# Computed interface changes in an antibody Fv against a large polyvalent protein associated domain-containing protein

The target was a large polyvalent protein associated domain-containing protein; the sequence shown may be one domain of it. The binder was an antibody Fv, with heavy-chain residues marked H: and light-chain residues L:. Residues without a prefix belong to the target. Both antibody chains are numbered sequentially, not by an antibody scheme.

Target sequence: MDIHIKIVPHKEQRYNTVGDYWIEDGVIQIRVSEMGNEDYEFLTLDHEIHEIYLCLKRGIKFEDIDKFDMDFEKDRELGLYSFNDEPGDYKEAPYHREHQFASMIEEIVSSEYFR

Starting design: VH: QVQLVQSGAEVKKPGSSVKVSCKASGYLLFKSNLHWVRQAPGQGLEWIGYILPFLGESEYNQKFKDKATITADESTNTAYMELSSLRSEDTAVYYCARPETETSYWGQGTLVTVSS VL: DIQMTQSPSTLSASVGDRVTITCSASSSLVVVHWYQQKPGKAPKLLIYTTNKLHSGVPARFSGSGSGTEFTLTISSLQPDDFATYYCHQFKGYPTTFGQGTKVEVK

Predicted starting complex, target first:
């Protein structure tokens, strides 16, 4: 299993998100937005890594995640969702369970990072 | 658990400035956009602008572009709005808000009174 | 800018009345959101995405509409419902509110 992680300028993300992942030529690609603060960048990475692995364990296809997320972003542009809404928080998301767990991990880790 | 707690009421003279704070708890302000809304006495709600701290980006209603400056301090998880060159028409309750589609979190409001 | 115009501006009603408030947008929207505000309090989200109730909102509240015309309905007005109601759009910046509809005791 090969995982490539890059911290990139936010405008280089595939869409308006701080963390993103996909599979390319059998390699898991993770992109975390530059935030000028490594603690926030690592919190985002912690979230994505846990979500990715739990999705793999349950057999959720990343293409299904991408389709849901892209449809969600189209709806956001139409005014159905605010900037602060995350697609994975909605029960209709194919990765909703995994997203909720990853968010709990992020919350726990943040208390240590910001001691 | 999400809370937005604003600084207390202010009485100011025309021509001065005021800085209203909005401390967030229960989430990290840095990764969210935070909005400011005002309500003049007996009037409706007007959107002032937002800040998205991790990008250093803000957007303003054209009406308030030269009046309001929205900033954030990530170390204290606190947003600020400064109003400059205060006039009596700036007398209002000012709210910070974190909108989400299924819910919306609002500060308690800060009354700014401008009187000579 | 997308202007939101509410009708009526003030509405006198009695407990038990059916109340309807309209919101007209200057350009086509997919959805609007509705807030309730009582004196001295911050606005509270009431209905999101035109017709979905925020958590804890009683079933007597409902919303409908599309395009440029949207409505908020209270099927049987209760004492707790005397307040000011605002529609809101965030499809475009500046995000805008209607001017408000005050529902008061007849």
């Amino acid at each position: 299993m090969d995982i490539h992680i890059k911290i990139v300028p936010h405008k280089e993300q595939r869409y308006n998100t701080v963390g993103d992942y996909w599979i390319e030529d059998g390699v898991i690609q993770i992109r975390v937005s530059e935030m000028g603060n490594e603690d926030y960048e690592f919190l985002t990475l912690d979230h994505e890594i846990h979500e990715i692995y739990l999705c793999l364990k349950r057999g959720i296809k990343f293409e299904d995640i991408d389709k849901f997320d892209m449809d969600f972003e189209k709806d956001r542009e139409l005014g159905l969702y605010s900037f602060n809404d995350e697609p994975g928080d909605y029960k209709e998301a194919p990765y909703h369970r995994e997203h909720q767990f990853a968010s709990m991990i992020e919350e726990i880790v943040s208390s240590e990072y910001f001691r | 658990q999400v809370q937005l707690v604003q600084s207390g009421a202010e009485v100011k003279k025309p021509g001065s400035s005021v800085k209203v704070s909005c401390k967030a708890s229960g989430y990290l302000l840095f990764k969210s956009n935070l909005h400011w809304v005002r309500q003049a006495p007996g009037q409706g709600l007007e959107w002032i602008g937002y800040i998205l701290p991790f990008l250093g980006e803000s957007e303003y209603n054209q009406k308030f572009k030269d009046k309001a400056t929205i900033t954030a301090d990530e170390s204290t998880n606190t947003a600020y709005m400064e109003l400059s060159s205060l006039r009596s028409e700036d007398t209002a309750v000012y709210y910070c808000a974190r909108p989400e589609t299924e819910t919306s979190y609002w500060g308690q409001g800060t009354l700014v009174t401008v009187s000579s | 800018d997308i202007q939101m115009t509410q009708s009526p501006s003030t509405l006198s009603a009695s407990v038990g009345d059916r109340v309807t408030i309209t919101c007209s947008a200057s350009s086509s929207l997919v959805v609007v959101h509705w807030y309730q505000q009582k004196p001295g309090k911050a606005p509270k989200l009431l209905i999101y995405t035109t017709n979905k109730l925020h958590s804890g909102v009683p079933a007597r509240f409902s919303g409908s509409g599309s395009g440029t015309e949207f409505t908020l309905t209270i099927s049987s007005l209760q004492p707790d419902d005397f307040a000011t109601y605002y529609c809101h759009q965030f499809k475009g910046y500046p995000t805008t509110f209607g001017q408000g509809t005050k529902v008061e005791v007849k």

Structures and binding outcomes alike were computed from modelled interfaces; nothing here was measured.

In the starting model, the heavy chain supplied most of the contacts. H:Leu28 and H:Phe30 in CDR-H1 lay against Phe114 and against Met35 and Tyr40, while H:Lys31 formed a salt bridge with Glu106. In CDR-H2, H:Phe54 and H:Leu55 covered His10, and H:Leu52 met Phe83. CDR-H3 ran along the loop from Leu80 to Asp85, where H:Thr101 made several hydrogen bonds. The light chain covered the neighboring stretch from Leu78 to Ser82 through L:Val30, L:Val31, L:Phe90 and L:Lys91.

Round 1. The substitutions were L:V30M + L:K91F. L:Val30 had rested on Leu78 and Leu80, and L:Lys91 on Leu78 and Gly79. In terms of binding, the pair was predicted to be a large step backward from the best design so far, which was retained. The model gave no reliable placement for either new side chain, so the contacts cannot explain the loss.

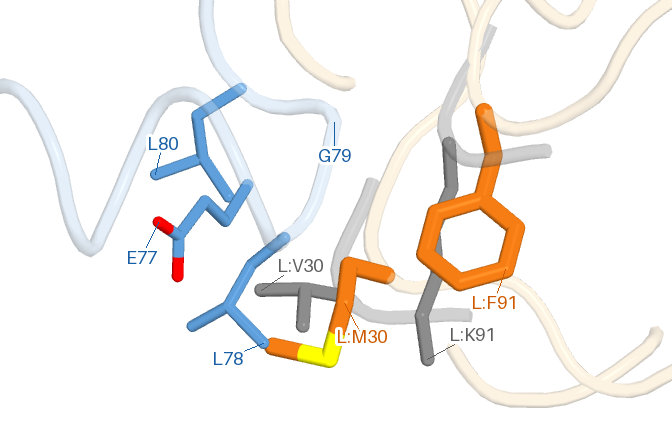
Close-up of L:K91F and L:V30M with target residues Glu77, Leu78, Gly79 and Leu80; in this and later close-ups the old side chain is gray, the new one orange and the target's residues blue. In every panel, a dashed line is a polar contact in that particular model; the text goes by what most predictions agree on, which may be fewer bonds.

Round 2. H:N33S + L:F90M was applied to the starting design. H:Asn33 had packed against Phe83 and made a backbone hydrogen bond to Asn84; L:Phe90 had touched Gly79, Tyr81 and Ser82. Compared with the best design so far, the pair produced roughly equivalent predicted binding and was not carried forward. H:Ser33 kept both contacts and added a side-chain hydrogen bond to Asn84, whereas L:Met90 kept only Ser82. These changes may have offset each other.

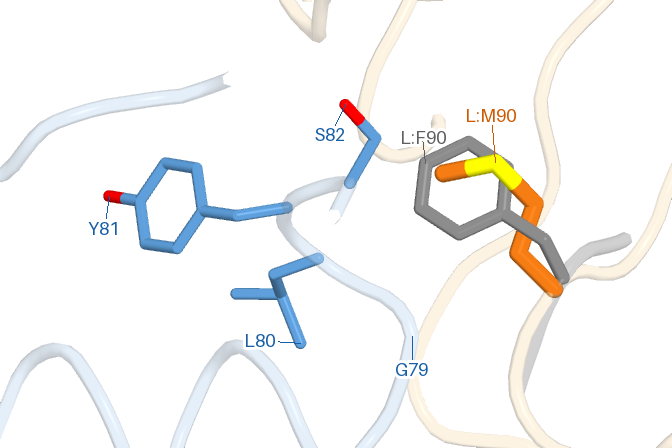
Close-up of L:F90M with target residues Gly79, Leu80, Tyr81 and Ser82.

Round 3. The starting design next received H:K31Y + H:L52W + L:T49S. H:Lys31 had paired with Glu106, H:Leu52 had packed against Phe83, and L:Thr49 had made only marginal contact with Leu80. The variant behaved as a severely compromised binder in the prediction, and the earlier design stayed in place. No dependable pose emerged. Loss of the positive charge facing Glu106 may have contributed, but the three changes cannot be separated.

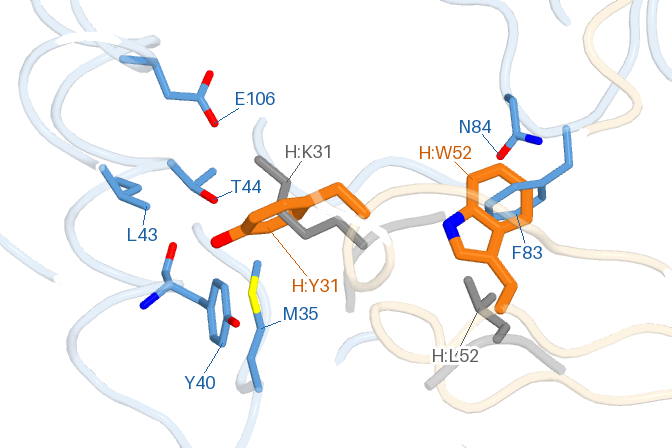
Close-up of H:K31Y and H:L52W, with the variant laid onto the earlier design's pose, and target residues including Met35, Tyr40, Phe83, Asn84 and Glu106.

Round 4. H:L28W + L:V31T + L:T49F was also built on the starting design. H:Leu28 had contacted Phe114, L:Val31 had contacted Leu80, and L:Thr49 had sat at the edge of Leu80. With these substitutions swapped in, the binder ended up weaker by prediction, and they were dropped. The new side chains could not be placed with confidence, so the cause remains open.

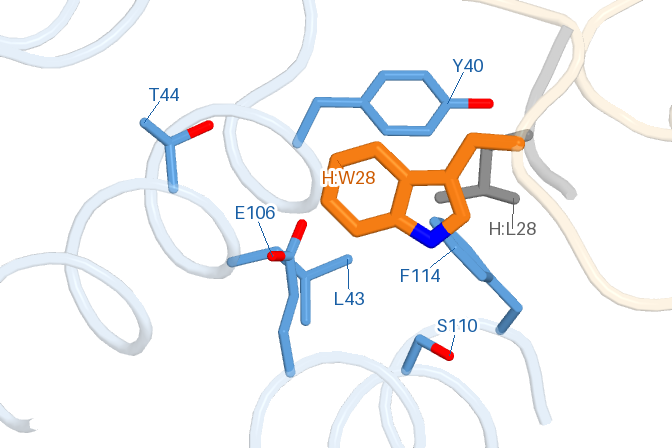
Close-up of H:L28W with target residues including Tyr40, Leu43, Glu106, Ser110 and Phe114.

Round 5. H:P99F + H:E102R changed two CDR-H3 positions in the starting design. H:Pro99 had made backbone hydrogen bonds to Ser82 and Asn84, and H:Glu102 had packed against Tyr90. The variant's engagement with the target likely intensified, by a large predicted margin, and it became the best design so far. H:Phe99 kept the backbone bonds. H:Arg102 stayed on Tyr90 and added a side-chain hydrogen bond to the backbone of Asp89. Replacing a negative side chain with a positive one probably suited this acidic neighborhood, though the contribution of H:P99F was not isolated.

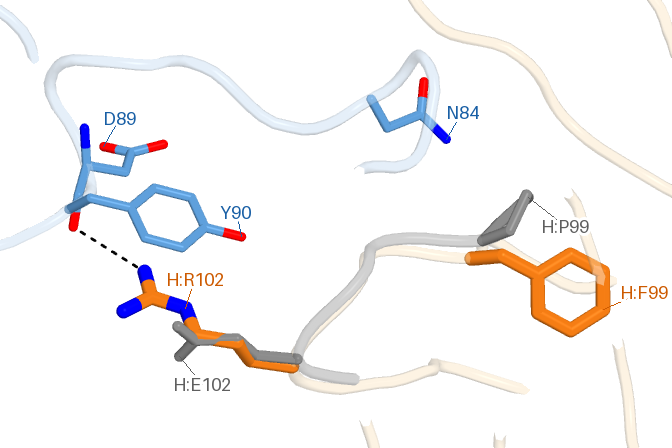
Close-up of H:P99F and H:E102R with target residues Asn84, Asp89 and Tyr90.

Round 6. H:F30W + H:L55D was added to the design from Round 5. H:Phe30 had packed against Met35 and Tyr40, and H:Leu55 against His10. In terms of binding, the pair was predicted to be neither a clear gain nor a clear loss, and the best design so far was left unchanged. H:Trp30 reached Leu43 and Phe114 as well, but H:Asp55 held no lasting contact and H:Phe54 also lost His10. The wider aromatic contact may have been balanced by the loss around His10.

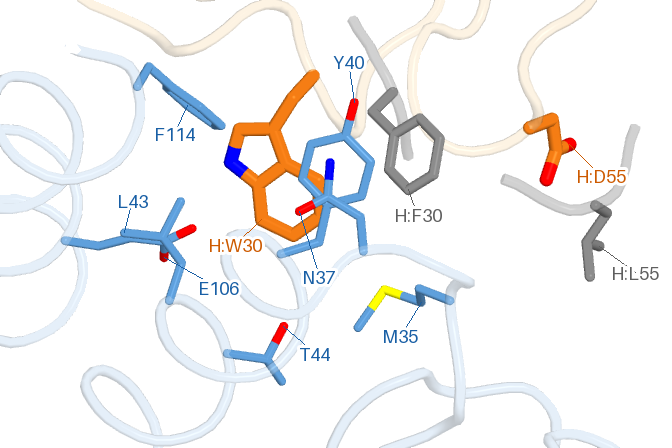
Close-up of H:F30W and H:L55D with target residues including Met35, Tyr40, Leu43 and Phe114.

Round 7. H:L28F + H:N33L was tested on the same Round 5 design. H:Leu28 had touched Tyr40 and Phe114; H:Asn33 had packed against Phe83 and bonded to Asn84 through its backbone. Compared with the best design so far, the pair produced tighter predicted binding and was carried forward. H:Phe28 extended to Glu106 and Ser110, while H:Leu33 preserved both earlier contacts. More nonpolar surface beside Tyr40, Phe114 and Phe83 is a plausible reason, with credit shared between the two.

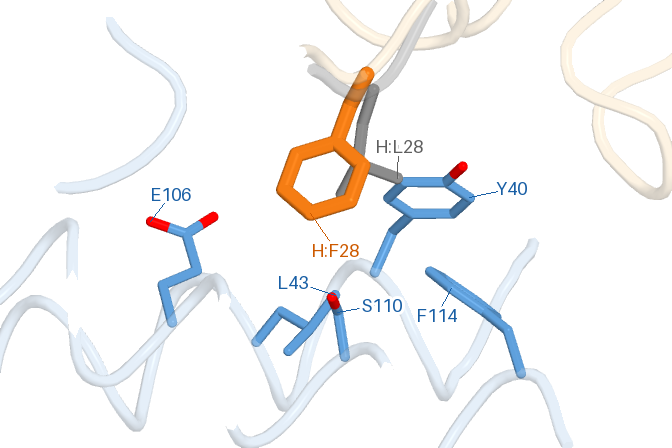
Close-up of H:L28F with target residues Tyr40, Leu43, Glu106, Ser110 and Phe114.

Round 8. The updated design received H:L33D + H:L52M + H:R102G. H:Leu33 and H:Leu52 both packed against Phe83, and H:Arg102 engaged Asp89 and Tyr90. The variant behaved as a badly compromised binder in the prediction and was set aside. H:Asp33 gained a side-chain hydrogen bond to Asn84, and H:Met52 remained on Phe83, but H:Gly102 had no steady contact. Glycine has no side chain to replace the arginine's contacts, a likely part of the loss.

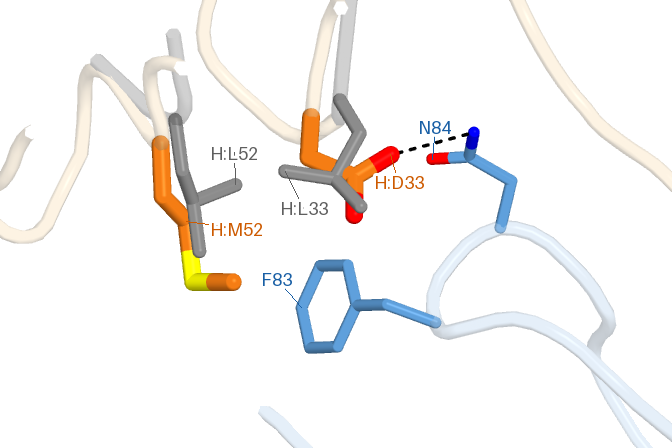
Close-up of H:L33D and H:L52M with target residues Phe83 and Asn84.

Round 9. H:L52I + H:T101F + H:R102I was tried on the Round 7 design. H:Leu52 packed against Phe83; H:Thr101 touched Tyr81 and hydrogen-bonded to Ser82 and Asp85; H:Arg102 engaged Asp89 and Tyr90. With the trio swapped in, the binder ended up much weaker by prediction, so the Round 7 design remained the reference. H:Ile52 kept Phe83, and H:Phe101 packed more broadly but lost its side-chain hydrogen bonds. H:Ile102 packed against Asp89 and Tyr90 without a hydrogen bond. Exchanging polar groups for nonpolar ones probably cost binding here.

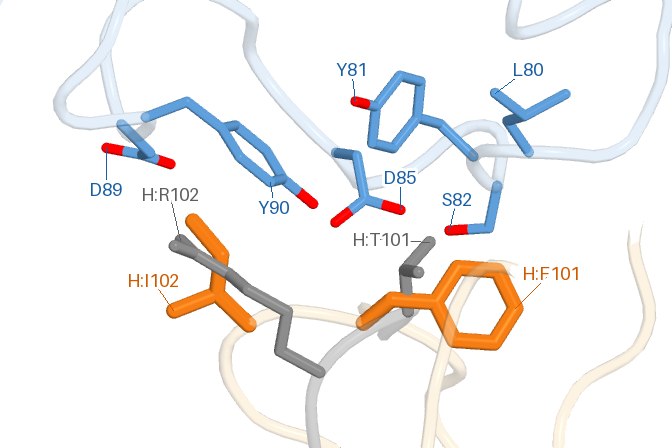
Close-up of H:T101F and H:R102I with target residues Leu80, Tyr81, Ser82, Asp85, Asp89 and Tyr90.

Round 10. H:L33F + H:R98D was introduced into the Round 7 design. H:Leu33 packed against Phe83 and made its backbone bond to Asn84, where H:Arg98 also packed. The variant's engagement with the target likely faded, and the pair was not kept. H:Phe33 held its contacts and added packing against Asn84; H:Asp98 formed a hydrogen bond to Asn84. A possible reason is the new negative charge near the target's Asp85 and Glu86.

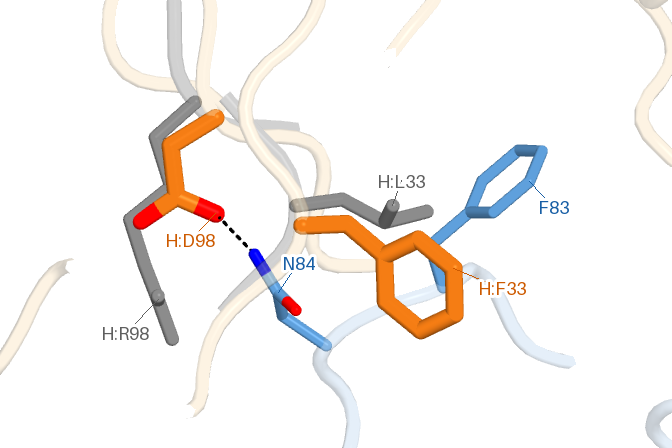
Close-up of H:L33F and H:R98D with target residues Phe83 and Asn84.

Round 11. H:F28N + H:K31T altered CDR-H1 of the Round 7 design. H:Phe28 packed against Tyr40, Glu106, Ser110 and Phe114, while H:Lys31 touched Met35 and Tyr40 and paired with Glu106. In terms of binding, the pair was predicted to be a large step backward, and the best design so far stood. The modelled pose shifted: H:Asn28 lost steady contact and H:Thr31 packed against Met104. Removing both an aromatic anchor and a positive charge likely weakened the original arrangement.

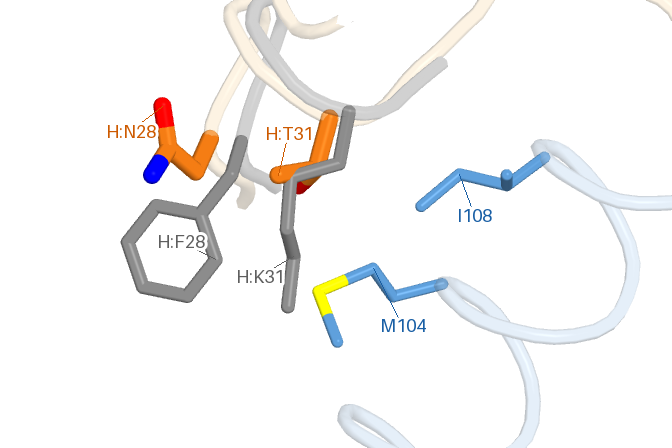
Close-up of H:K31T and H:F28N, with the old binder laid onto the new pose, and target residues Met104 and Ile108.

Round 12. H:K31Y + H:L55Y was placed on the Round 7 design. H:Lys31 had the contacts described in Round 11, and H:Leu55 packed against His10. Compared with the best design so far, the pair produced much looser predicted binding and was discarded. H:Tyr31 packed against Val18, Met35 and Tyr40 and gained hydrogen bonds to Tyr40 and Thr44; H:Tyr55 kept His10. Even so, the salt bridge to Glu106 was gone, and H:Arg102 exchanged its Asp89 bond for a salt bridge with Glu92. The lost charge pairing at H:31 may matter, but the added contacts leave the size of the drop unexplained.

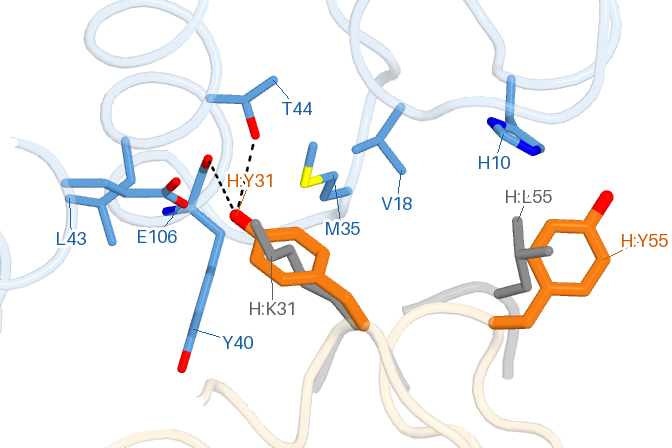
Close-up of H:K31Y and H:L55Y with target residues including His10, Val18, Met35, Tyr40, Thr44 and Glu106.

Round 13. H:L33Q + H:E100D + H:T101S was tested on the Round 7 design. H:Leu33 packed against Phe83, H:Glu100 sat near the like-charged Asp85, and H:Thr101 bonded to Ser82 and Asp85. The variant behaved as a compromised binder in the prediction and was not adopted. H:Gln33 kept its contacts, and H:Asp100 still faced Asp85. H:Ser101 gained a bond to Tyr90 but lost the one to Ser82, while H:Arg102 lost its bond to Asp89. Those lost polar contacts may account for some of the decline.

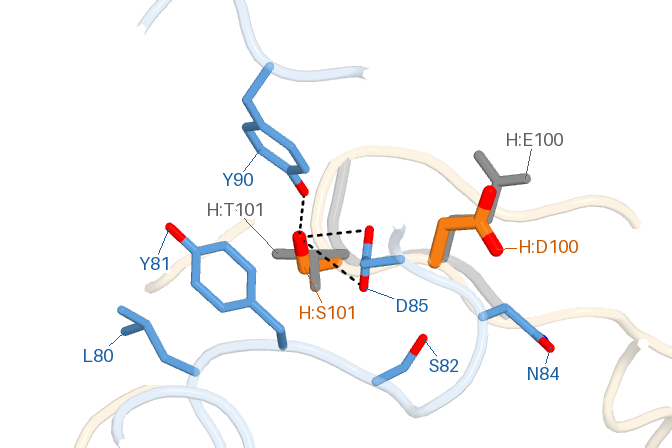
Close-up of H:T101S and H:E100D with target residues including Tyr81, Ser82, Asp85 and Tyr90.

Round 14. H:F30I + H:S32Y + H:R98K was applied to the Round 7 design. H:Phe30 packed against Met35, Asn37 and Tyr40; H:Ser32 only grazed Asn84; H:Arg98 packed against Asn84. With the trio swapped in, the binder ended up stronger by prediction and became the best design so far. H:Ile30 kept Met35 and Tyr40, and H:Lys98 kept Asn84. H:Tyr32 packed against Asn84 and Glu86 and hydrogen-bonded to Glu86, which H:Lys31 now met in a salt bridge. The larger, polar tyrosine probably helped, although no single change was isolated.

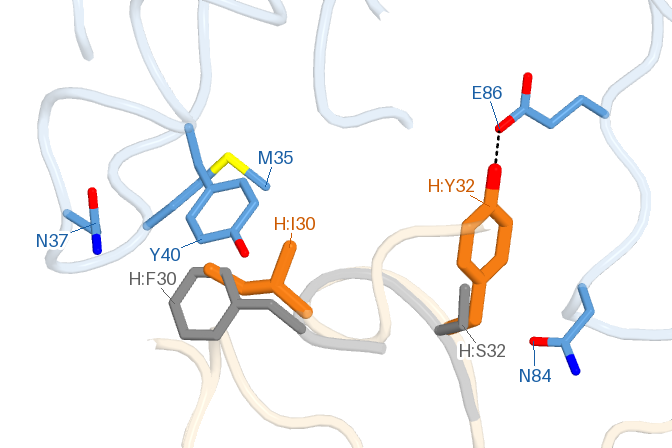
Close-up of H:F30I and H:S32Y with target residues Met35, Asn37, Tyr40, Asn84 and Glu86.

Round 15. H:F28W + H:F54H + H:R102Y was built on the Round 14 design. H:Phe28 packed against Tyr40, Leu43, Ser110 and Phe114; H:Phe54 against His10, Val18 and Met35; and H:Arg102 engaged Asp89 and Tyr90. The variant's engagement with the target likely faded, with a large predicted loss, and the Round 14 design was retained. H:Trp28 gained contact with Glu106 and Glu107, and H:His54 kept its neighbors. H:Tyr102 stayed on Tyr90 but lost the Asp89 hydrogen bond, a plausible contributor.

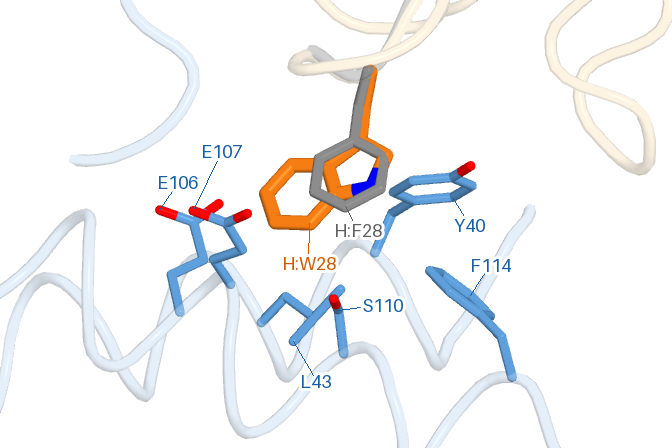
Close-up of H:F28W with target residues Tyr40, Leu43, Glu106, Glu107, Ser110 and Phe114.

The Round 14 design was therefore the best overall, with a large predicted improvement over the start. It carried H:L28F, H:F30I, H:S32Y, H:N33L, H:R98K, H:P99F and H:E102R.

Final design: VH: QVQLVQSGAEVKKPGSSVKVSCKASGYFLIKYLLHWVRQAPGQGLEWIGYILPFLGESEYNQKFKDKATITADESTNTAYMELSSLRSEDTAVYYCAKFETRTSYWGQGTLVTVSS VL: DIQMTQSPSTLSASVGDRVTITCSASSSLVVVHWYQQKPGKAPKLLIYTTNKLHSGVPARFSGSGSGTEFTLTISSLQPDDFATYYCHQFKGYPTTFGQGTKVEVK

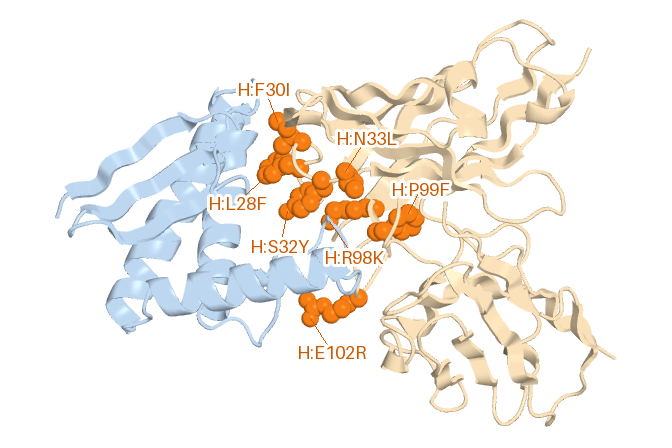
The whole final complex, with the target pale blue, the binder pale orange and the side chains that differ from the start shown as orange spheres.

What this target wants from a binder

The predictions favored a nonpolar CDR-H1 and CDR-H2 surface flanked by well-placed polar and positive groups. At H:28, phenylalanine suited the patch around Tyr40 and Phe114; asparagine lost it, and tryptophan appeared only in weaker variants. H:30 accepted phenylalanine, tryptophan or isoleucine. At H:33, leucine was favored beside Phe83, while aspartate, glutamine and phenylalanine appeared in weaker combinations. Leucine at H:52 and phenylalanine at H:54 are sensible to keep, although their replacements were never tested alone.

Charge and hydrogen bonding mattered most clearly near the target's acidic residues. Lysine at H:31 could pair with Glu106 or Glu86, and every variant replacing it was predicted to be much weaker. Tyrosine at H:32 offered another contact with Glu86. Arginine at H:102 was favored for reaching Asp89 and Tyr90; glycine, isoleucine and tyrosine all accompanied large losses. Threonine at H:101 is best retained for its bonds to Ser82 and Asp85, and a positive residue at H:98 looks safer than aspartate.

The light chain supported the Leu78 to Ser82 stretch, but none of its substitutions entered the best design. Keeping its small nonpolar residues at L:30 and L:31 is the cautious choice. More contacts did not guarantee stronger predicted binding, and since every round combined substitutions, these position-by-position lessons remain provisional.